# Nanobody substitutions at a helix-and-strand site on L antigen family member 3

Target, L antigen family member 3: MEVQRALEFTLSVPFPSPLNARIAHGALSPDPEPRKAEVSKELTVVENLLHVRWRAAEARLLRVSINSFLDHLGLVVETMEQFGPPVPR

Starting nanobody: QVQLVESGGGLVQSGDSLRLSCTASGRGINLLLMGWYRQAPGKRRELVADIMINGLTDYADSVKGRFTISRDNTKDTVYLQMNSLKPEDTAVYYCNAWDLGRLRRYWGKGTQVTVSS

Co-folded model of the target and the binder:
């Protein structure tokens, strides 16, 4: 009997403030789950940290998802730096 | 700022080996990802290989089995061992890193690799 284990990867992304982390969480949250998802990405915010957890059946799927996330993260951060986060209420 | 400095490029013959290295420097760098892209004349820049801080790698199909990526996290340096080089490997090779300290991607200026038949 073969046991197949999902591959996992976790990342903790620090932001200058908890507000920045929450905004990033909203901007980076996945679109509605793809049907028959072979890769998942879960985002949670704790203080100024955005935690990301991937699970994937194959390394190729994991790396594609991670690379896509990093590209999107770079855009979000660039936008925050250019325009700043919203004023706290 | 993060600076990436490549070395190890050159002119070699088909079948030869080369080893590229790239060292990152900057205050407070935390390099989640380091790797190599290449661009041949008239072609799009393509991923050659990259490696995550935890050792997870990715390779282009065209180099699998011939190229090996590794990194030394204590020196913030990534290496590309290129064996069995072919004329189609001729390109400018660009070091690449994704820095968690600044949340963005950085590129080196590139190093030329030329493989003659």
């Amino acid at each position: 009997m073969e046991v197949q284990r999902a591959l996992e990867f976790t990342l903790s992304v620090p932001f200058p403030s908890p507000l920045n982390a929450r905004i990033a969480h909203g901007a980076l949250s996945p679109d509605p789950e793809p049907r028959k998802a072979e890769v998942s990405k879960e985002l949670t915010v704790v203080e100024n940290l955005l935690h990301v957890r991937w699970r994937a059946a194959e390394a190729r799927l994991l790396r594609v998802s991670i690379n896509s996330f990093l590209d999107h993260l770079g855009l979000v951060v660039e936008t925050m730096e250019q325009f700043g986060p919203p004023v706290p209420r | 700022q993060v600076q990436l400095v490549e070395s190890g490029g050159g002119l070699v013959q088909s079948g030869d080996s080369l080893r590229l290295s790239c060292t990152a420097s900057g205050r407070g760098i935390n390099l989640l990802l380091m790797g190599w892209y290449r661009q041949a004349p008239g072609k799009r820049r393509e991923l050659v290989a990259d490696i995550m801080i935890n050792g997870l790698t990715d390779y282009a199909d065209s180099v699998k089995g011939r190229f090996t990526i590794s990194r030394d996290n204590t020196k913030d340096t990534v290496y590309l061992q290129m064996n069995s080089l072919k004329p189609e490997d001729t390109a400018v090779y660009y070091c690449n890193a994704w820095d968690l300290g600044r949340l963005r991607r950085y590129w080196g200026k590139g190093t030329q690799v030329t493989v003659s038949s």

The target site combined a helical face, including Ala59, Arg60, Leu62, Arg63, Ile66, Asn67, Leu70, Leu73 and Val77, with strand residues Leu7, Glu8, Phe9, Leu11 and Ser12. The starting nanobody engaged it through all three CDR loops, largely by hydrophobic packing, with salt bridges to target Arg63, Asp71 and Glu81.

Every structure and binding outcome here was computed, and none was measured. Numbering is sequential along each chain and follows no antibody scheme. Each round was compared with the baseline, the best design up to that point.

## 1. L33Q/G55D/D58N

In the binder, Leu33 grazed target Arg63, Asn67 and Leu70, Gly55 had no stable contact, and Asp58 lay against target Arg63. The substitutions were predicted to destabilize the complex severely, and no reliable pose emerged. Losing a negative charge beside the arginine may have contributed, but its effect was not isolated.

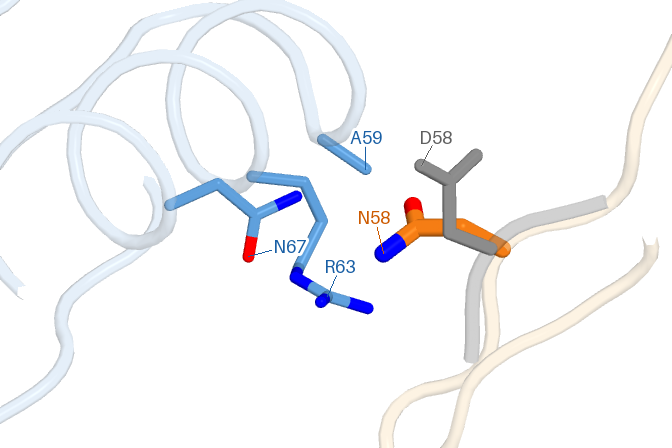
D58N overlaid on the baseline pose near target Ala59, Arg63 and Asn67, with the old side chain gray, the new one orange and target residues blue. These views use one predicted model apiece and draw its polar contacts as dashes; only those that persist from model to model count as bonds in the text.

## 2. D58E/W98F/L103F

Besides Asp58 at target Arg63, this round altered two CDR3 residues: Trp98, resting on target Leu70 and Leu73, and Leu103, on target Val13 and Val77. The modelled interface deteriorated sharply, leaving the binder's placement uncertain. Charge and hydrophobic character were broadly conserved, which suggests a problem of shape.

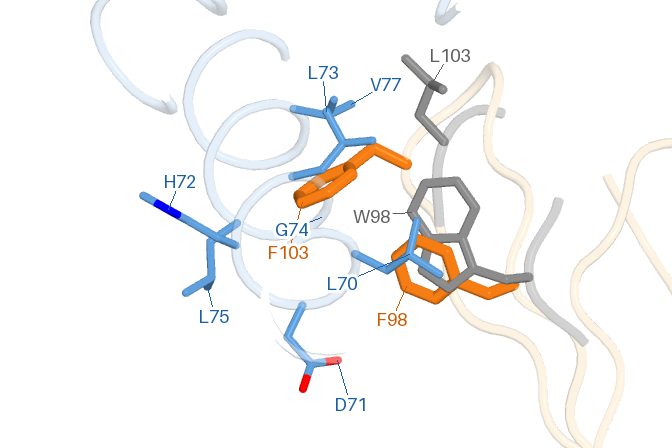
W98F and L103F overlaid on the baseline pose near target Leu70, Leu73 and Val77.

## 3. L32I/L33I/M52L

Binder Leu32 contacted target Phe9, Leu11 and Leu70, Leu33 skimmed the helix, and Met52 lay against target Phe9, Arg63 and Ile66. This combination was predicted to stabilize the complex and became the baseline.

Ile32 kept target Leu11 and Leu70, Ile33 settled on Leu70, and Leu52 kept Phe9 and Ile66. Binder Ile53 now also met Phe9. A salt bridge formed between binder Asp58 and target Arg63, while that between binder Arg104 and target Glu81 disappeared. The new side chains may fit the hydrophobic surface more closely, though they were introduced together.

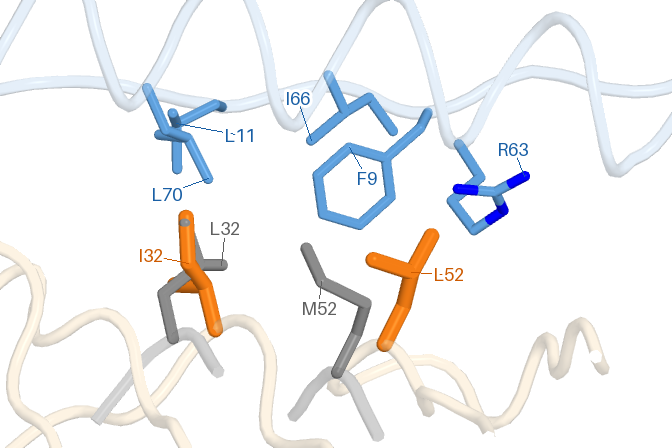
M52L and L32I beside target Phe9, Leu11, Arg63, Ile66 and Leu70.

## 4. I33L/L56K/R105K

Binder Ile33 rested on target Leu70, and Leu56 on target Ala59 and Leu62. Arg105 hydrogen-bonded to target Asn67 and paired with Asp71. With these residues replaced, the modelled interface deteriorated.

Leu33 only brushed the helix, Lys56 exchanged hydrophobic packing for a backbone hydrogen bond to target Arg63, and Lys105 kept only the salt bridge. Binder Arg104 regained its salt bridge, but Asp58 lost its own. Reduced packing plausibly contributed.

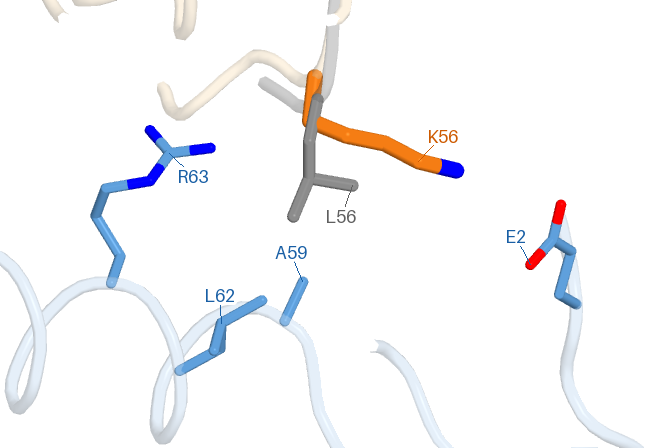
L56K near target Ala59, Leu62 and Arg63.

## 5. T57P

Binder Thr57, in CDR2, made only glancing contact with target Ala59. Proline was predicted to stabilize the complex and was carried forward.

Pro57 itself remained peripheral, but its neighbours' contacts changed. Asn54 gained a hydrogen bond to the backbone of target Glu8, and Leu56 a backbone hydrogen bond to target Arg63. Binder Asp58 replaced Leu56 against target Ala59 and lost its salt bridge, while Trp98 left target Leu73. Proline restricts backbone rotation and may have held the loop in a shape suited to these hydrogen bonds.

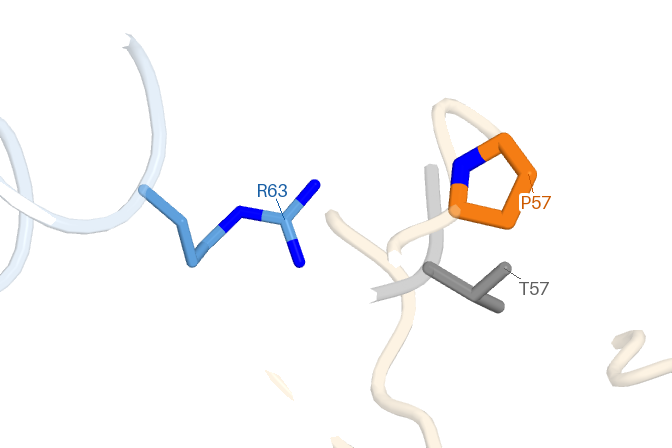
T57P near target Arg63.

## 6. I33D/L52R/N54G

Binder Ile33 now lightly touched the helix, Leu52 contacted target Phe9, Arg63 and Ile66, and Asn54 engaged target Glu8 and Phe9. The changes were predicted to destabilize the complex greatly, and gave no dependable pose. Placing charges against hydrophobic residues and removing the Asn54 side chain could each have been costly.

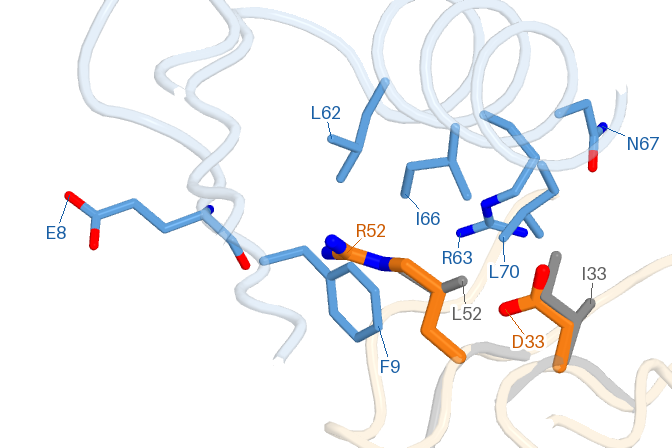
L52R and I33D overlaid on the baseline pose near target Phe9, Arg63, Ile66 and Leu70.

## 7. L31I/I32L/P57A

Binder Leu31 had no persistent contact, Ile32 sat on target Leu11 and Leu70, and Pro57 grazed target Ala59 and Arg63. The modelled interface deteriorated markedly.

Ile31 stayed uninvolved, Ala57 remained peripheral, and Leu32 reached target Phe9 again. CDR3 gained contacts with target Val13 and Asp71, but binder Asn54 lost its hydrogen bond. That loss would fit a loop no longer restrained by proline, although the causes were not separated.

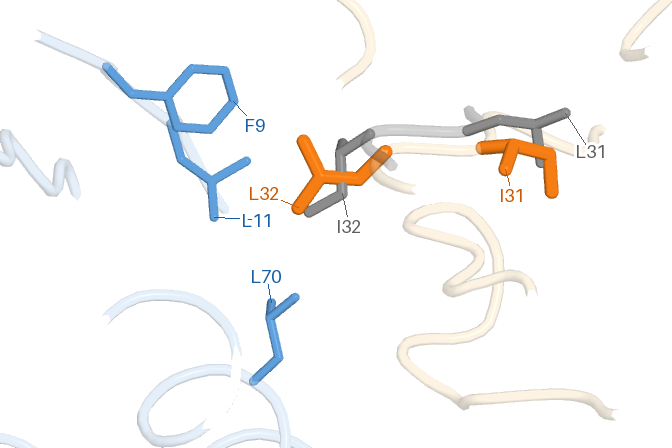
I32L and L31I near target Phe9, Leu11 and Leu70.

## 8. I32L

Binder Ile32, on target Leu11 and Leu70, was reverted alone. This was predicted to destabilize the complex severely, and the binder could not be placed with confidence. Because the two residues are isomers, the position appears sensitive to where the side chain branches.

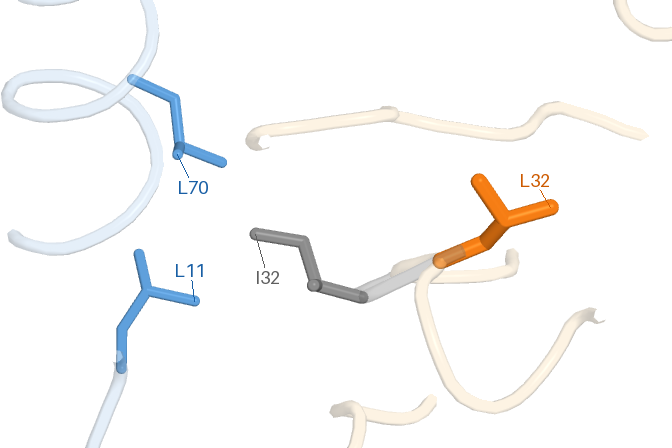
I32L overlaid on the baseline pose beside target Leu11 and Leu70.

## 9. N54H

Binder Asn54 lay against target Phe9 and hydrogen-bonded to the Glu8 backbone. With histidine, the modelled interface deteriorated.

His54 made no lasting contact, and new contacts with target Asn67 and Leu73 elsewhere did not compensate. The bulkier ring probably could not reproduce the small amide's fit against the strand.

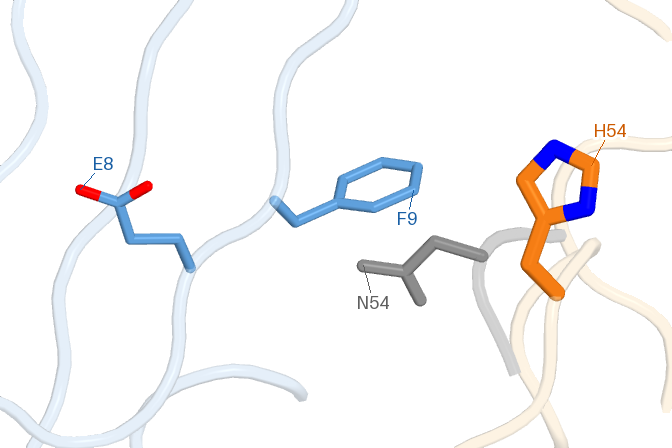
N54H beside target Glu8 and Phe9.

## 10. P57Q/W98V/L100D

Binder Pro57 bordered the helix, Trp98 covered target Leu70, and Leu100 brushed target Leu11, Ser12, Val13 and Leu73. The variant was predicted to destabilize the complex greatly and had no well-defined pose. Loss of the proline, loss of the aromatic ring and a charge on a mostly nonpolar patch were all possible causes.

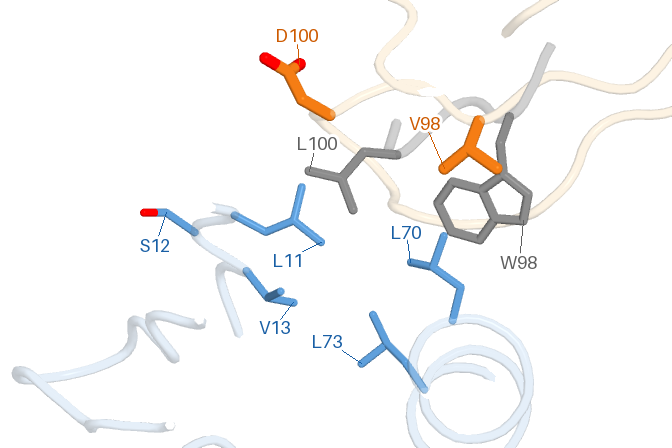
L100D and W98V near target Leu11, Val13, Leu70 and Leu73.

## 11. I33D/I53V/L56V

Binder Ile33 skimmed the helix, Ile53 contacted target Phe9, and Leu56 met target Leu7 while forming a backbone hydrogen bond to Arg63. The modelled interface deteriorated steeply, and no credible pose was found. The shorter valines may have fallen short of the strand, but Asp33 could also have been responsible.

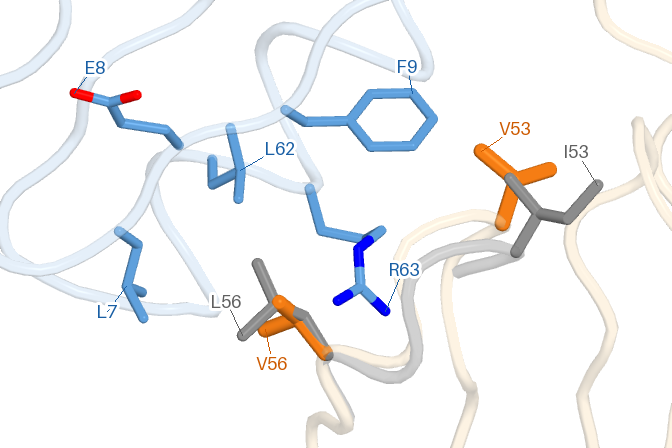
L56V and I53V overlaid on the baseline pose near target Leu7, Phe9, Leu62 and Arg63.

## 12. I33D/I53L/L103P

This round changed binder Ile33 at the helix, Ile53 on target Phe9, and Leu103 on target Leu73 and Val77. It was predicted to destabilize the complex severely.

The binder shifted position. Asp33 and Leu53 had no consistent contacts, Pro103 merely grazed target Glu42, and binder Ile32 left target Leu70. Disturbing hydrophobic positions in all three loops probably left too little to hold the original pose.

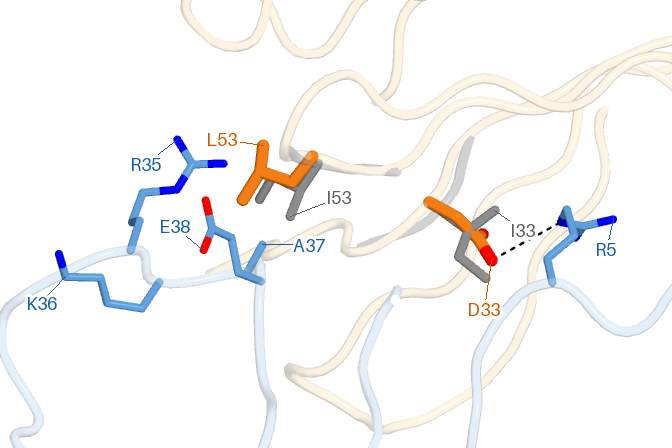
I33D and I53L, with the baseline binder overlaid on the variant's pose, near target Arg5, Arg35, Lys36, Ala37 and Glu38.

## 13. L52F/D58L

Binder Leu52 contacted target Phe9, Arg63 and Ile66, while Asp58 lay against target Ala59 and Arg60. The modelled interface deteriorated sharply, with no trustworthy pose. Added bulk at 52 and the loss of an acid near arginine were both plausible liabilities.

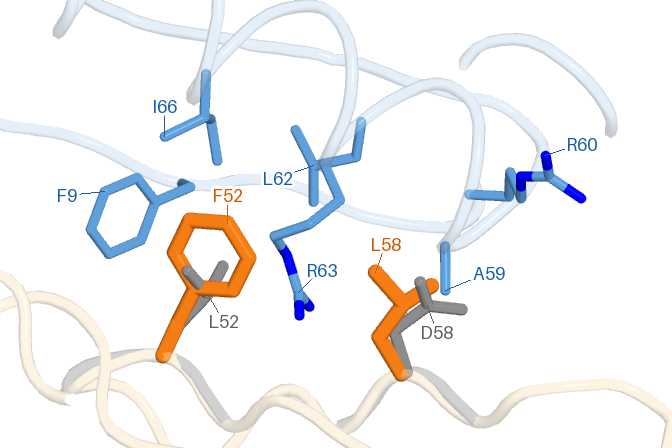
L52F and D58L overlaid on the baseline pose near target Phe9, Ala59, Arg60, Arg63 and Ile66.

## 14. L52I

Binder Leu52, between target Phe9 and the helix, was exchanged for its isomer. The substitution was predicted to destabilize the complex greatly.

Ile52 touched the same target residues, and the binder gained some contacts elsewhere. However, Asn54 lost its hydrogen bond, Leu56 left target Leu7, and Asp58 left target Ala59. Branching nearer the backbone may have displaced the rest of CDR2.

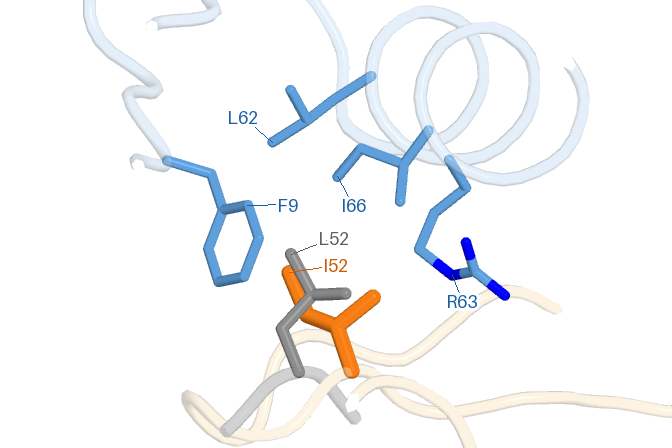
L52I among target Phe9, Leu62, Arg63 and Ile66.

## 15. L52F

Phenylalanine alone was next placed at binder position 52, where leucine met target Phe9, Arg63 and Ile66. The modelled interface deteriorated markedly.

The ring kept those contacts and added target Leu62, but binder Leu56 lost its backbone hydrogen bond and binder Lys64 approached the like-charged target Arg60. As with isoleucine, a different shape appeared to disturb neighbouring contacts.

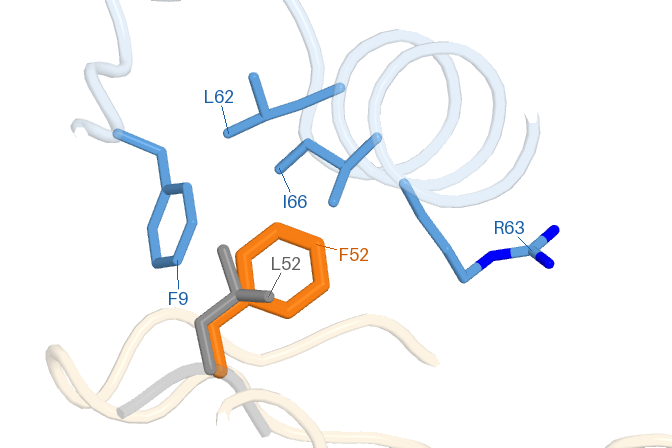
L52F among target Phe9, Leu62, Arg63 and Ile66.

## 16. L52Y/I53V/L56F

Binder Leu52 and Ile53 both contacted target Phe9, and Leu56 engaged target Leu7 and Arg63. Their replacement was predicted to destabilize the complex severely and yielded no reliable pose. Tyrosine probably shared phenylalanine's difficulty at 52, leaving the other substitutions' effects unknown.

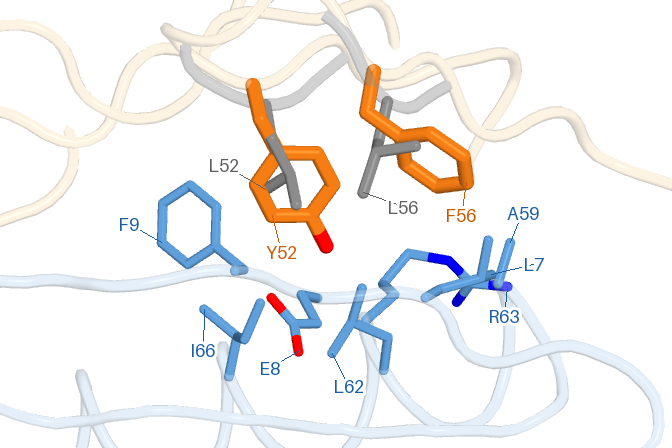
L52Y and L56F overlaid on the baseline pose near target Leu7, Phe9, Leu62, Arg63 and Ile66.

## 17. L56I/W98Y

Binder Leu56 lay on target Leu7 and formed a backbone hydrogen bond to Arg63, while Trp98 covered target Leu70. The modelled interface improved, and the pair entered the baseline.

Ile56 kept both interactions and added target Leu62, which binder Leu52 now reached as well. Tyr98 stayed on target Leu70. Closer packing around Leu62 may have outweighed the approach of binder Lys64 to target Arg60, but neither substitution was tested alone.

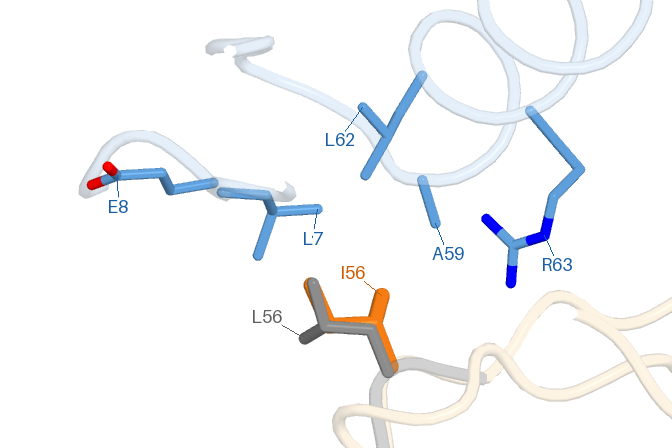
L56I near target Leu7, Leu62 and Arg63.

## 18. L52I

Binder Leu52 now contacted target Phe9, Leu62, Arg63 and Ile66. In this background, isoleucine was predicted to destabilize the complex greatly.

Ile52 lost target Arg63, and binder Ile56 lost its backbone hydrogen bond to that residue. Binder Tyr98 gained a hydrogen bond to the backbone of target Leu70, without offsetting the change. Altered branching again seemed to unsettle CDR2.

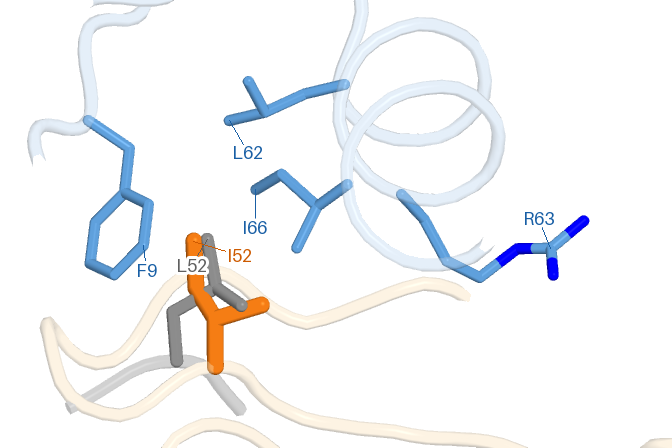
L52I among target Phe9, Leu62, Arg63 and Ile66.

## Final design

The best design, from round 17, carried L32I/L33I/M52L/L56I/T57P/W98Y. Its modelled interface was confidently placed and greatly improved over the start.

Final nanobody: QVQLVESGGGLVQSGDSLRLSCTASGRGINLIIMGWYRQAPGKRRELVADILINGIPDYADSVKGRFTISRDNTKDTVYLQMNSLKPEDTAVYYCNAYDLGRLRRYWGKGTQVTVSS

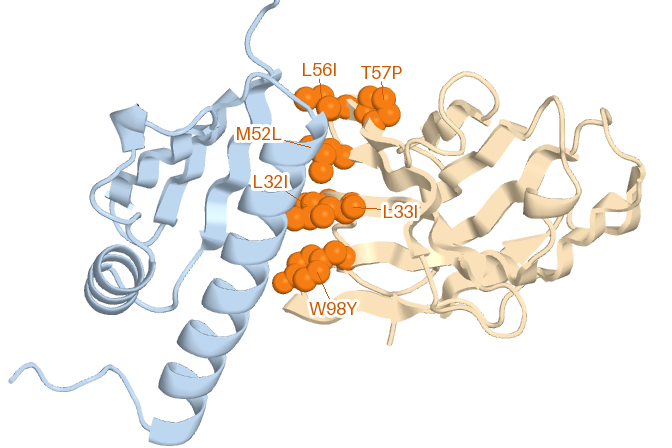
The final complex, with the target pale blue, the binder pale orange and side chains that differ from the start as orange spheres.

## What the target wants from a binder

The predictions favored precisely shaped aliphatic side chains across the strand and helix. Single substitutions supported binder Ile32 against target Leu11 and Leu70, and Leu52 against target Phe9, Leu62, Arg63 and Ile66. They also supported Asn54, bonded to the target Glu8 backbone, and Pro57, which probably shapes CDR2.

Other preferences rested on grouped changes or final contacts. These were binder Ile53 on target Phe9, Ile56 on Leu7 and Leu62, an aromatic residue at 98 on Leu70, and Leu103 on Leu73 and Val77. Binder Asp50 and Asp58 paired with target Arg63 and Arg60, respectively, and binder Arg105 hydrogen-bonded to target Asn67.

The predictions disfavored leucine at binder position 32, isoleucine or phenylalanine at 52, and histidine at 54. Charges beside the hydrophobic surface, such as binder Asp33, Arg52 and Asp100, also accompanied large predicted losses, though never in isolation. Added contacts tended not to help when they came at the expense of CDR2's hydrogen bonds to target Glu8 and Arg63.